# Minibinder variants against adenylate kinase

The target is adenylate kinase.

Target sequence: MQSCRIHVMGAPGAGVTSLGRALASTLAVPHHDTDDYFWLPTDPPYRHIRDVAERLKLMQDVFLPRAAWVLSGSLNGWGDVLIPNFDVVVFLTTPREIRLQRLRAREATLFGTEAVAPGGWRHAETEEFIEWASGYEEGNVSRTQAKHQAWLAELACPVLRMDGSRPLPELVAEVRGMIGGHGDGPE

Starting binder sequence: GVEELERQIADVIDEMRSVVPYAGIAEEELERTLDYGERGKLEEGLAFAKRLIEESRRRGYTVDDDGEYFFESLFRKFARLYKAYLEAKRRQQ

All structures and binding outcomes here are computed predictions, not experimental observations.

Variant 1. On a quick pass, S18E is predicted to hurt binding relative to the starting design, which is the current lead. S18, in the binder's helix 1, rests against target H48. Glutamate is longer and charged, and may not fit where the small serine does. The variant cannot be placed reliably on the target, so this is only an inference. S18 stays.

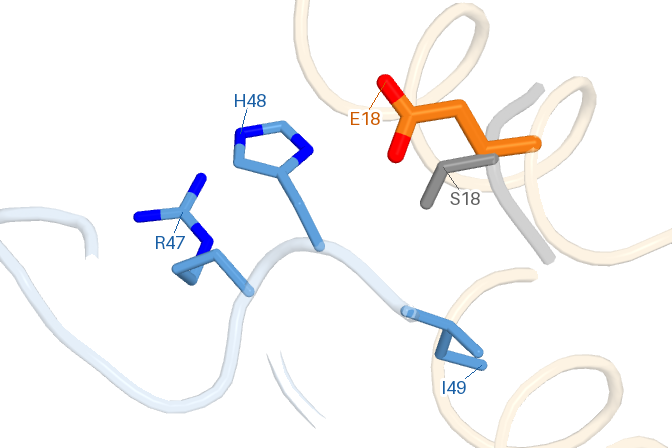
S18E beside target R47, H48 and I49, with the old side chain in gray, the new one in orange and target residues in blue. Only one of the repeated predictions is pictured each time, with dashes for its possible hydrogen bonds; the discussion ignores those that don't recur across predictions.

Variant 2. After F70L, the binder is expected to show about the same affinity as the current lead. F70, in binder helix 4, lies against a hydrophobic patch made of target F38, W39 and I49. Leucine's contacts are uncertain, but the result suggests that a nonpolar side chain can serve here without an aromatic ring. The change is not carried forward.

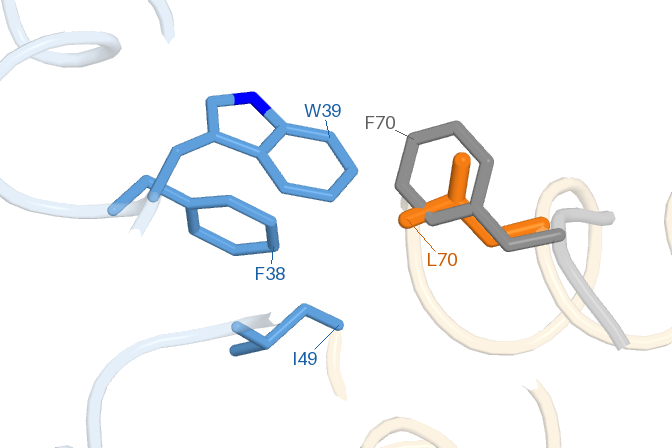
F70L with target F38, W39 and I49.

Variant 3. If D65N is made, binding is predicted to be poorer. D65, in binder helix 4, forms a salt bridge with target K147, and it both touches target S142 and shares a backbone hydrogen bond with it. Asparagine keeps the size but removes the charge, which points to the salt bridge as the loss, although no dependable pose confirms it. The lead keeps D65.

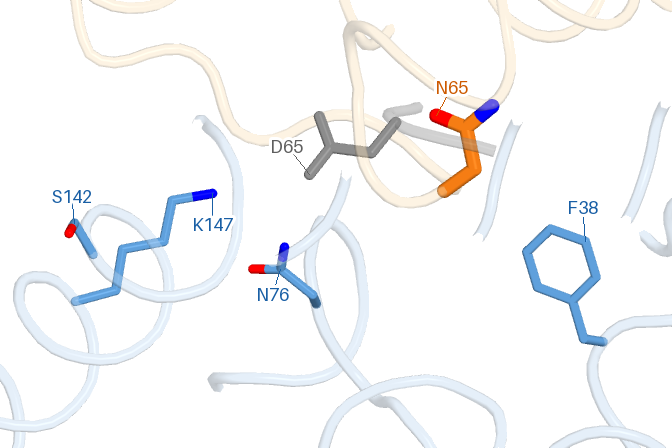
D65N with target F38, N76, S142 and K147.

Variant 4. The D14Y variant's computed affinity seems about the same as the current lead's. D14, in binder helix 1, touches and hydrogen-bonds to target H48, and tyrosine keeps only the packing. Elsewhere, binder T62 meets target V52 and binder D64 meets target G77 and W78, while binder F70 leaves target F38. The hydrogen bond may matter little, or the shifts may cancel out. D14 stays.

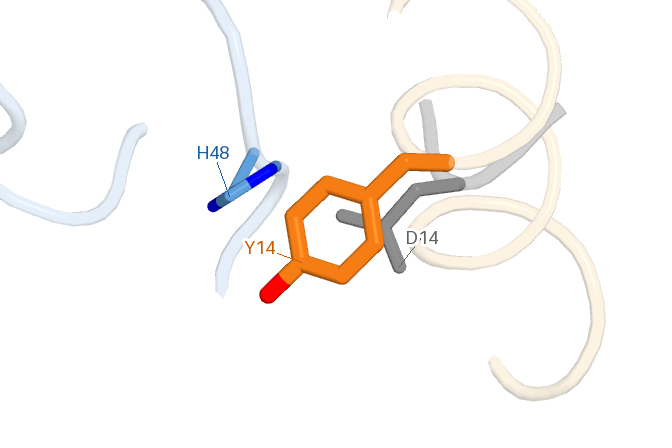
D14Y next to target H48.

Variant 5. If the binder is given S73D, it is expected to bind the target worse. S73, in binder helix 4, hydrogen-bonds to target E128. Aspartate would replace a hydroxyl with a negative charge next to that glutamate. Repulsion is a plausible cause, though the variant's bound arrangement is unresolved. The change is dropped.

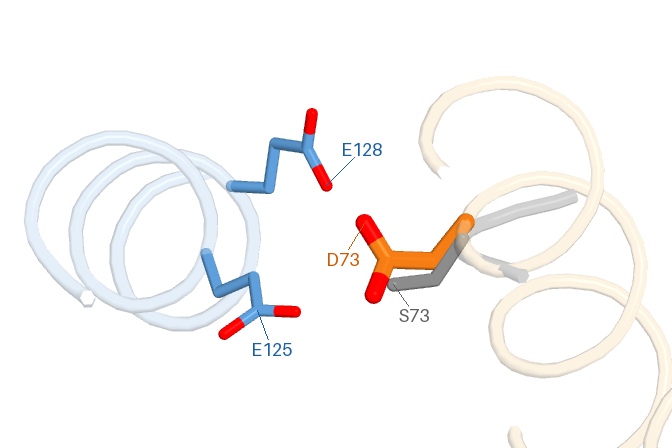
S73D laid onto the earlier design's pose, near target E125 and E128.

Variant 6. Predicted affinity after V19E stands below that of the current lead. V19, in binder helix 1, only grazes target I49, so there is little direct contact to lose, and the glutamate's placement is uncertain. A charge may be costly beside that nonpolar target residue, or may disturb the binder's own packing. V19 is retained.

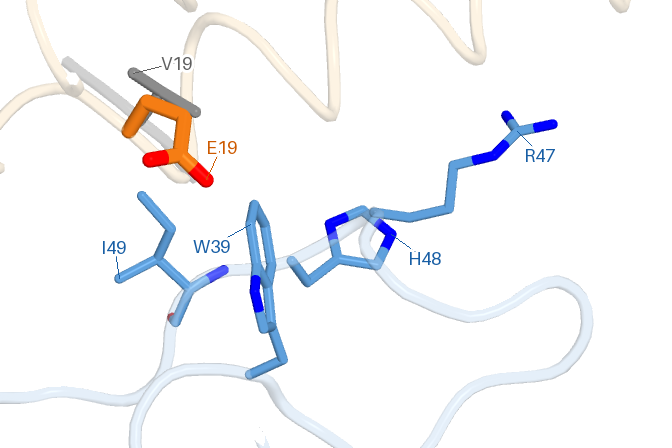
V19E laid onto the earlier design's pose, with target W39, R47, H48 and I49.

Variant 7. A quick look at D65Q gives a predicted loss of binding. Glutamine is neutral and longer than aspartate, so it cannot reproduce the salt bridge from binder D65 to target K147 and may fit less well against target S142. Its contacts are unresolved, but with both amides falling short, the missing negative charge is the simplest reading. D65 again stays.

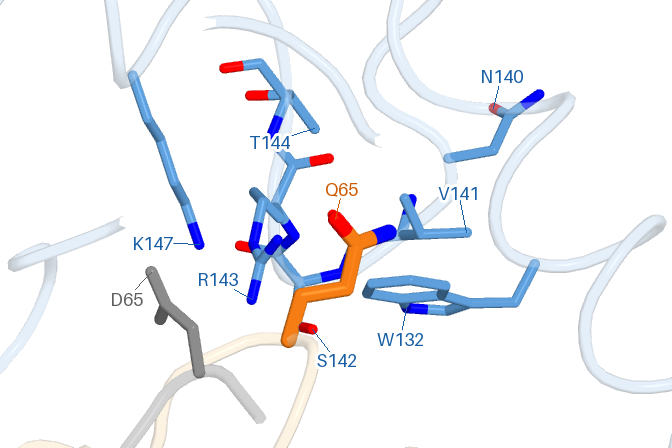
D65Q laid onto the earlier design's pose, among target residues including S142, R143 and K147.

Variant 8. After D64R, the modelled binder shows a loss in affinity relative to the current lead. D64, in the binder loop just before helix 4, makes a salt bridge with target R55. Arginine reverses the charge and adds bulk, probably turning attraction into repulsion, although the complex is too uncertain to show this. The lead is unchanged.

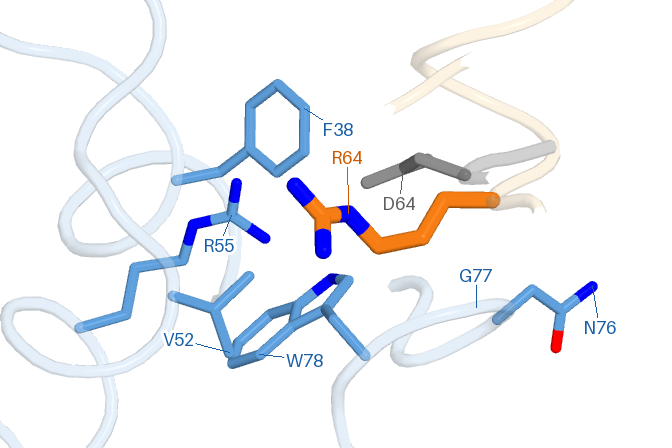
D64R with target F38, V52, R55, N76, G77 and W78.

Variant 9. If Y69R is made, binding is expected to be poorer. Y69, in binder helix 4, sits against the aromatic rings of target F129 and W132. Where the arginine would settle is unclear, but a flexible, charged chain presumably covers these rings less well than flat tyrosine does. Y69 is kept.

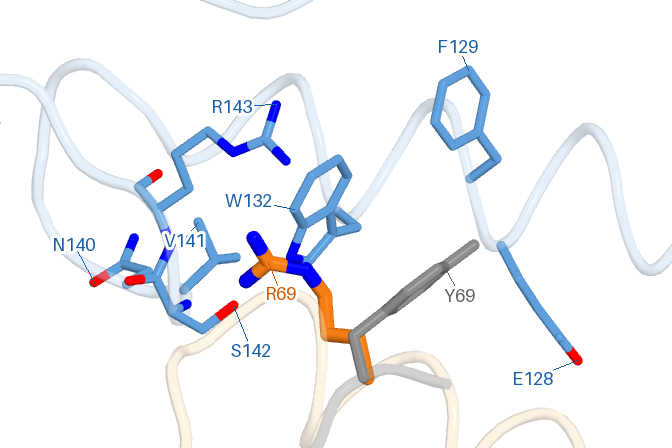
Y69R laid onto the earlier design's pose, among target residues including E128, F129, W132 and R143.

Variant 10. The F70I variant's predicted affinity appears level with the current lead's. Isoleucine, like leucine, yields no trustworthy pose, so its fit against target F38, W39 and I49 is unknown. Two tolerated aliphatic replacements suggest that binder position 70 depends more on hydrophobic character than on exact shape. The lead keeps F70.

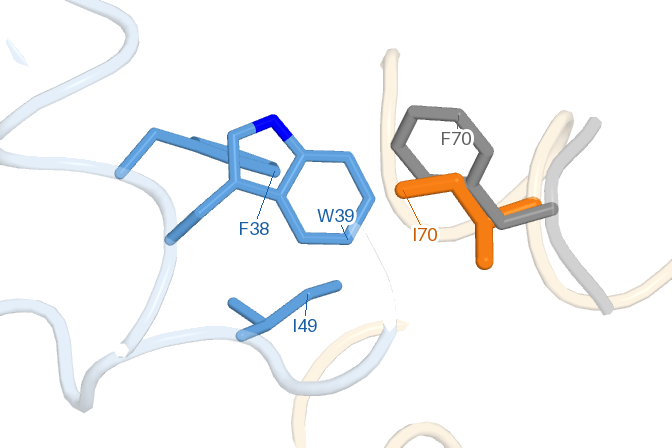
F70I with target F38, W39 and I49.

Variant 11. Given D64Y, the binder is predicted to bind the target worse. Tyrosine gives up the salt bridge to target R55 and puts a large ring into the binder's loop, with no reliable picture of new contacts. Since a neutral and a positive replacement both fall short, the site probably favors aspartate's charge, its small size, or both. D64 stays.

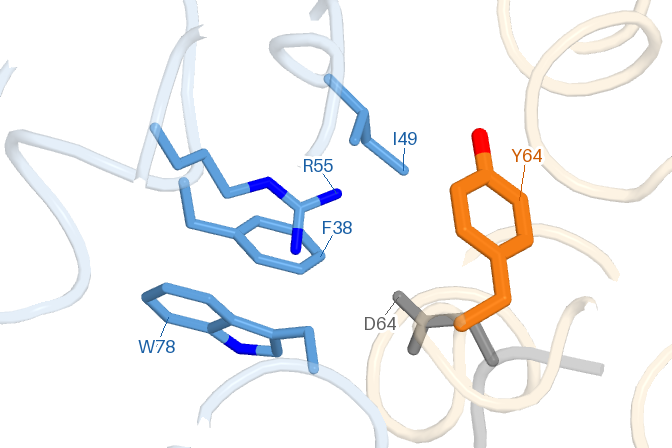
D64Y with target F38, I49, R55 and W78.

Variant 12. Computed affinity after E15Y falls below that of the current lead. E15, in binder helix 1, lies along target R47 and forms a salt bridge with it. Tyrosine alters both charge and shape, and this variant alone cannot separate the two. Its rigid ring may fit poorly beside R47, though its position is uncertain. The change is set aside.

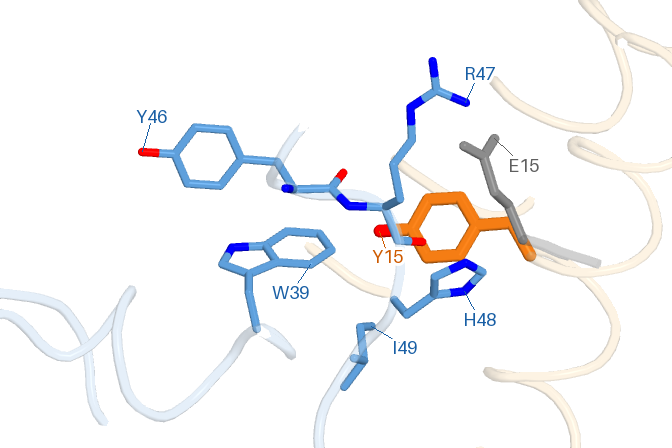
E15Y laid onto the earlier design's pose, with target W39, Y46, R47, H48 and I49.

Variant 13. On a quick pass, R80N is predicted to weaken binding. R80, in binder helix 4, reaches target E128 to form a salt bridge. Asparagine is short and uncharged, so it probably leaves this acidic stretch of target helix without a key partner, although its contacts cannot be established. R80 is retained.

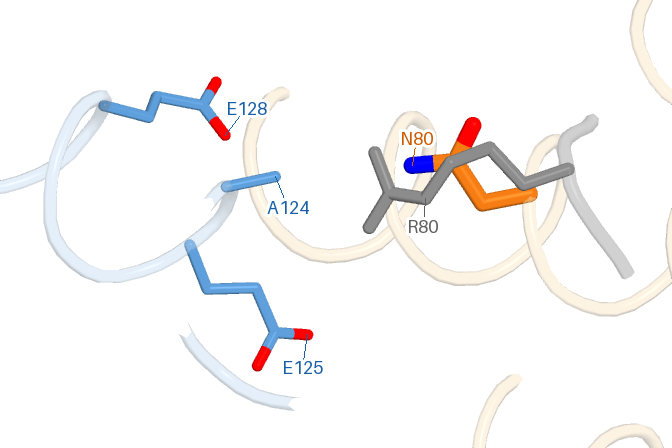
R80N with target A124, E125 and E128.

Variant 14. After Y22L, the binder is expected to gain affinity over the current lead. Y22, in binder helix 1, contacts target I49 and V52 and hydrogen-bonds to the backbone of target D51, whereas leucine makes no consistent target contact in this variant. Elsewhere, binder D64 gains packing against target G77 and W78, and target F38 is now touched by binder D66 instead of F70. The local contacts do not explain the gain, but the smaller side chain may let the binder's loop settle closer. Y22L is carried forward as the current lead.

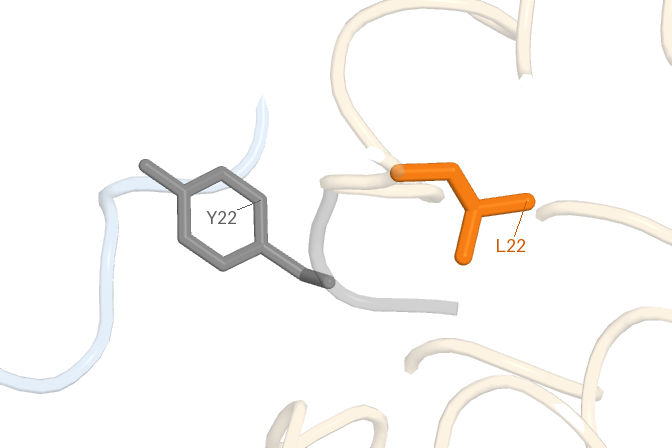
Y22L with the Y22 binder laid onto the variant's pose, and no target residue close enough to be drawn.

Variant 15. If E15Q is added, binding is predicted to be better. Glutamine keeps the packing against target R47 but loses the salt bridge, and the hydrogen bond to target H48 passes from binder D14 to binder S18. Taken with E15Y, this suggests that a slim, flexible polar side chain matters more here than a negative charge. Why removing the charge helps is not clear from the contacts. The current lead becomes Y22L+E15Q.

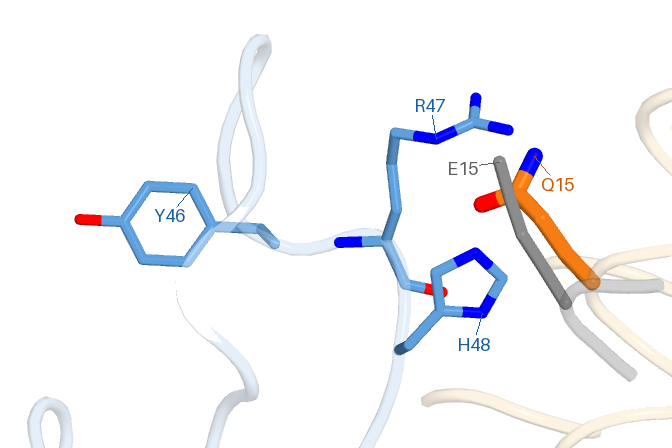
E15Q with target Y46, R47 and H48.

Variant 16. The G67M variant's predicted affinity is far higher than the current lead's. G67, in binder helix 4, only brushes target F38 and I49, while methionine packs against I49. Its flexible nonpolar side chain probably fills space that glycine leaves empty beside the hydrophobic patch. Replacing glycine may also steady the binder's helix. G67M is carried forward.

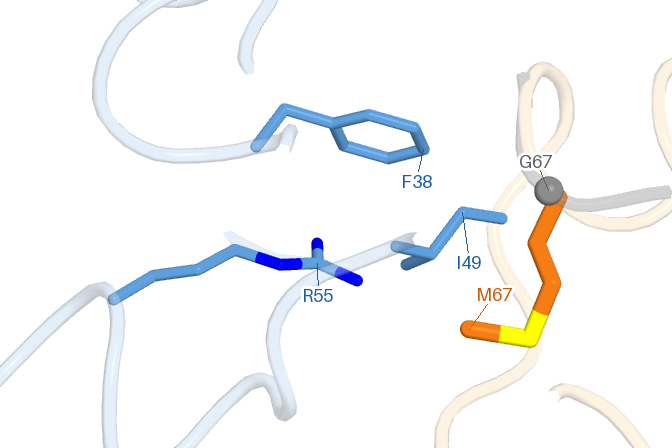
G67M with target F38, I49 and R55.

The best design overall is E15Q+Y22L+G67M, which is predicted to bind far better than the starting design and has a confidently modelled interface.

Final binder sequence: GVEELERQIADVIDQMRSVVPLAGIAEEELERTLDYGERGKLEEGLAFAKRLIEESRRRGYTVDDDMEYFFESLFRKFARLYKAYLEAKRRQQ

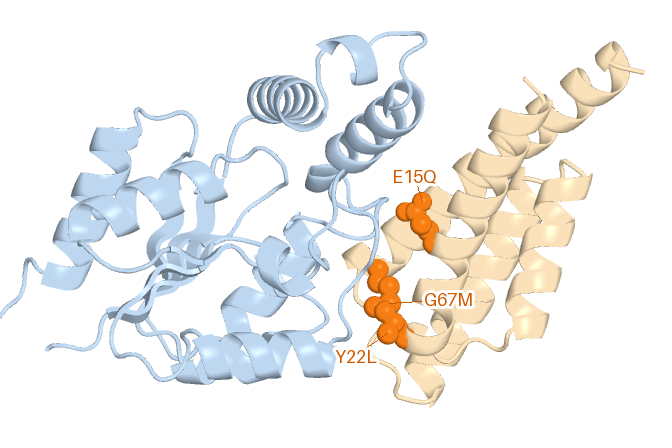
The whole final complex, with the target in pale blue, the binder in pale orange and the side chains changed by E15Q+Y22L+G67M as orange spheres.

The predictions favor an interface carried mainly by binder helix 4 and the loop before it. At its center, binder M67 covers target I49, binder F70 lies against target W39, R47 and I49, and binder Y69 meets target F129 and W132. Methionine is much preferred to glycine at position 67, and tyrosine to arginine at 69, while position 70 accepts phenylalanine, leucine or isoleucine.

Around this center, the predictions favor complementary charges. Binder D64, D65 and D66 pair with target R55, K147 and R143, respectively. Binder R80 pairs with target E125 and E128, and binder K77 with target E125. The variants support keeping D64, D65 and R80, whereas the case for D66 and K77 rests on modelled contacts alone.

In binder helix 1, modest side chains are favored: glutamine at 15, serine at 18, valine at 19 and leucine at 22. In the final complex, binder L22 does reach target I49 and D51, and binder D11 supplies a salt bridge to target R47. On these predictions, the binder changes to avoid are tyrosine at 15, acidic residues at 18, 19 or 73, and replacements that remove or reverse the charge at 64, 65 or 80.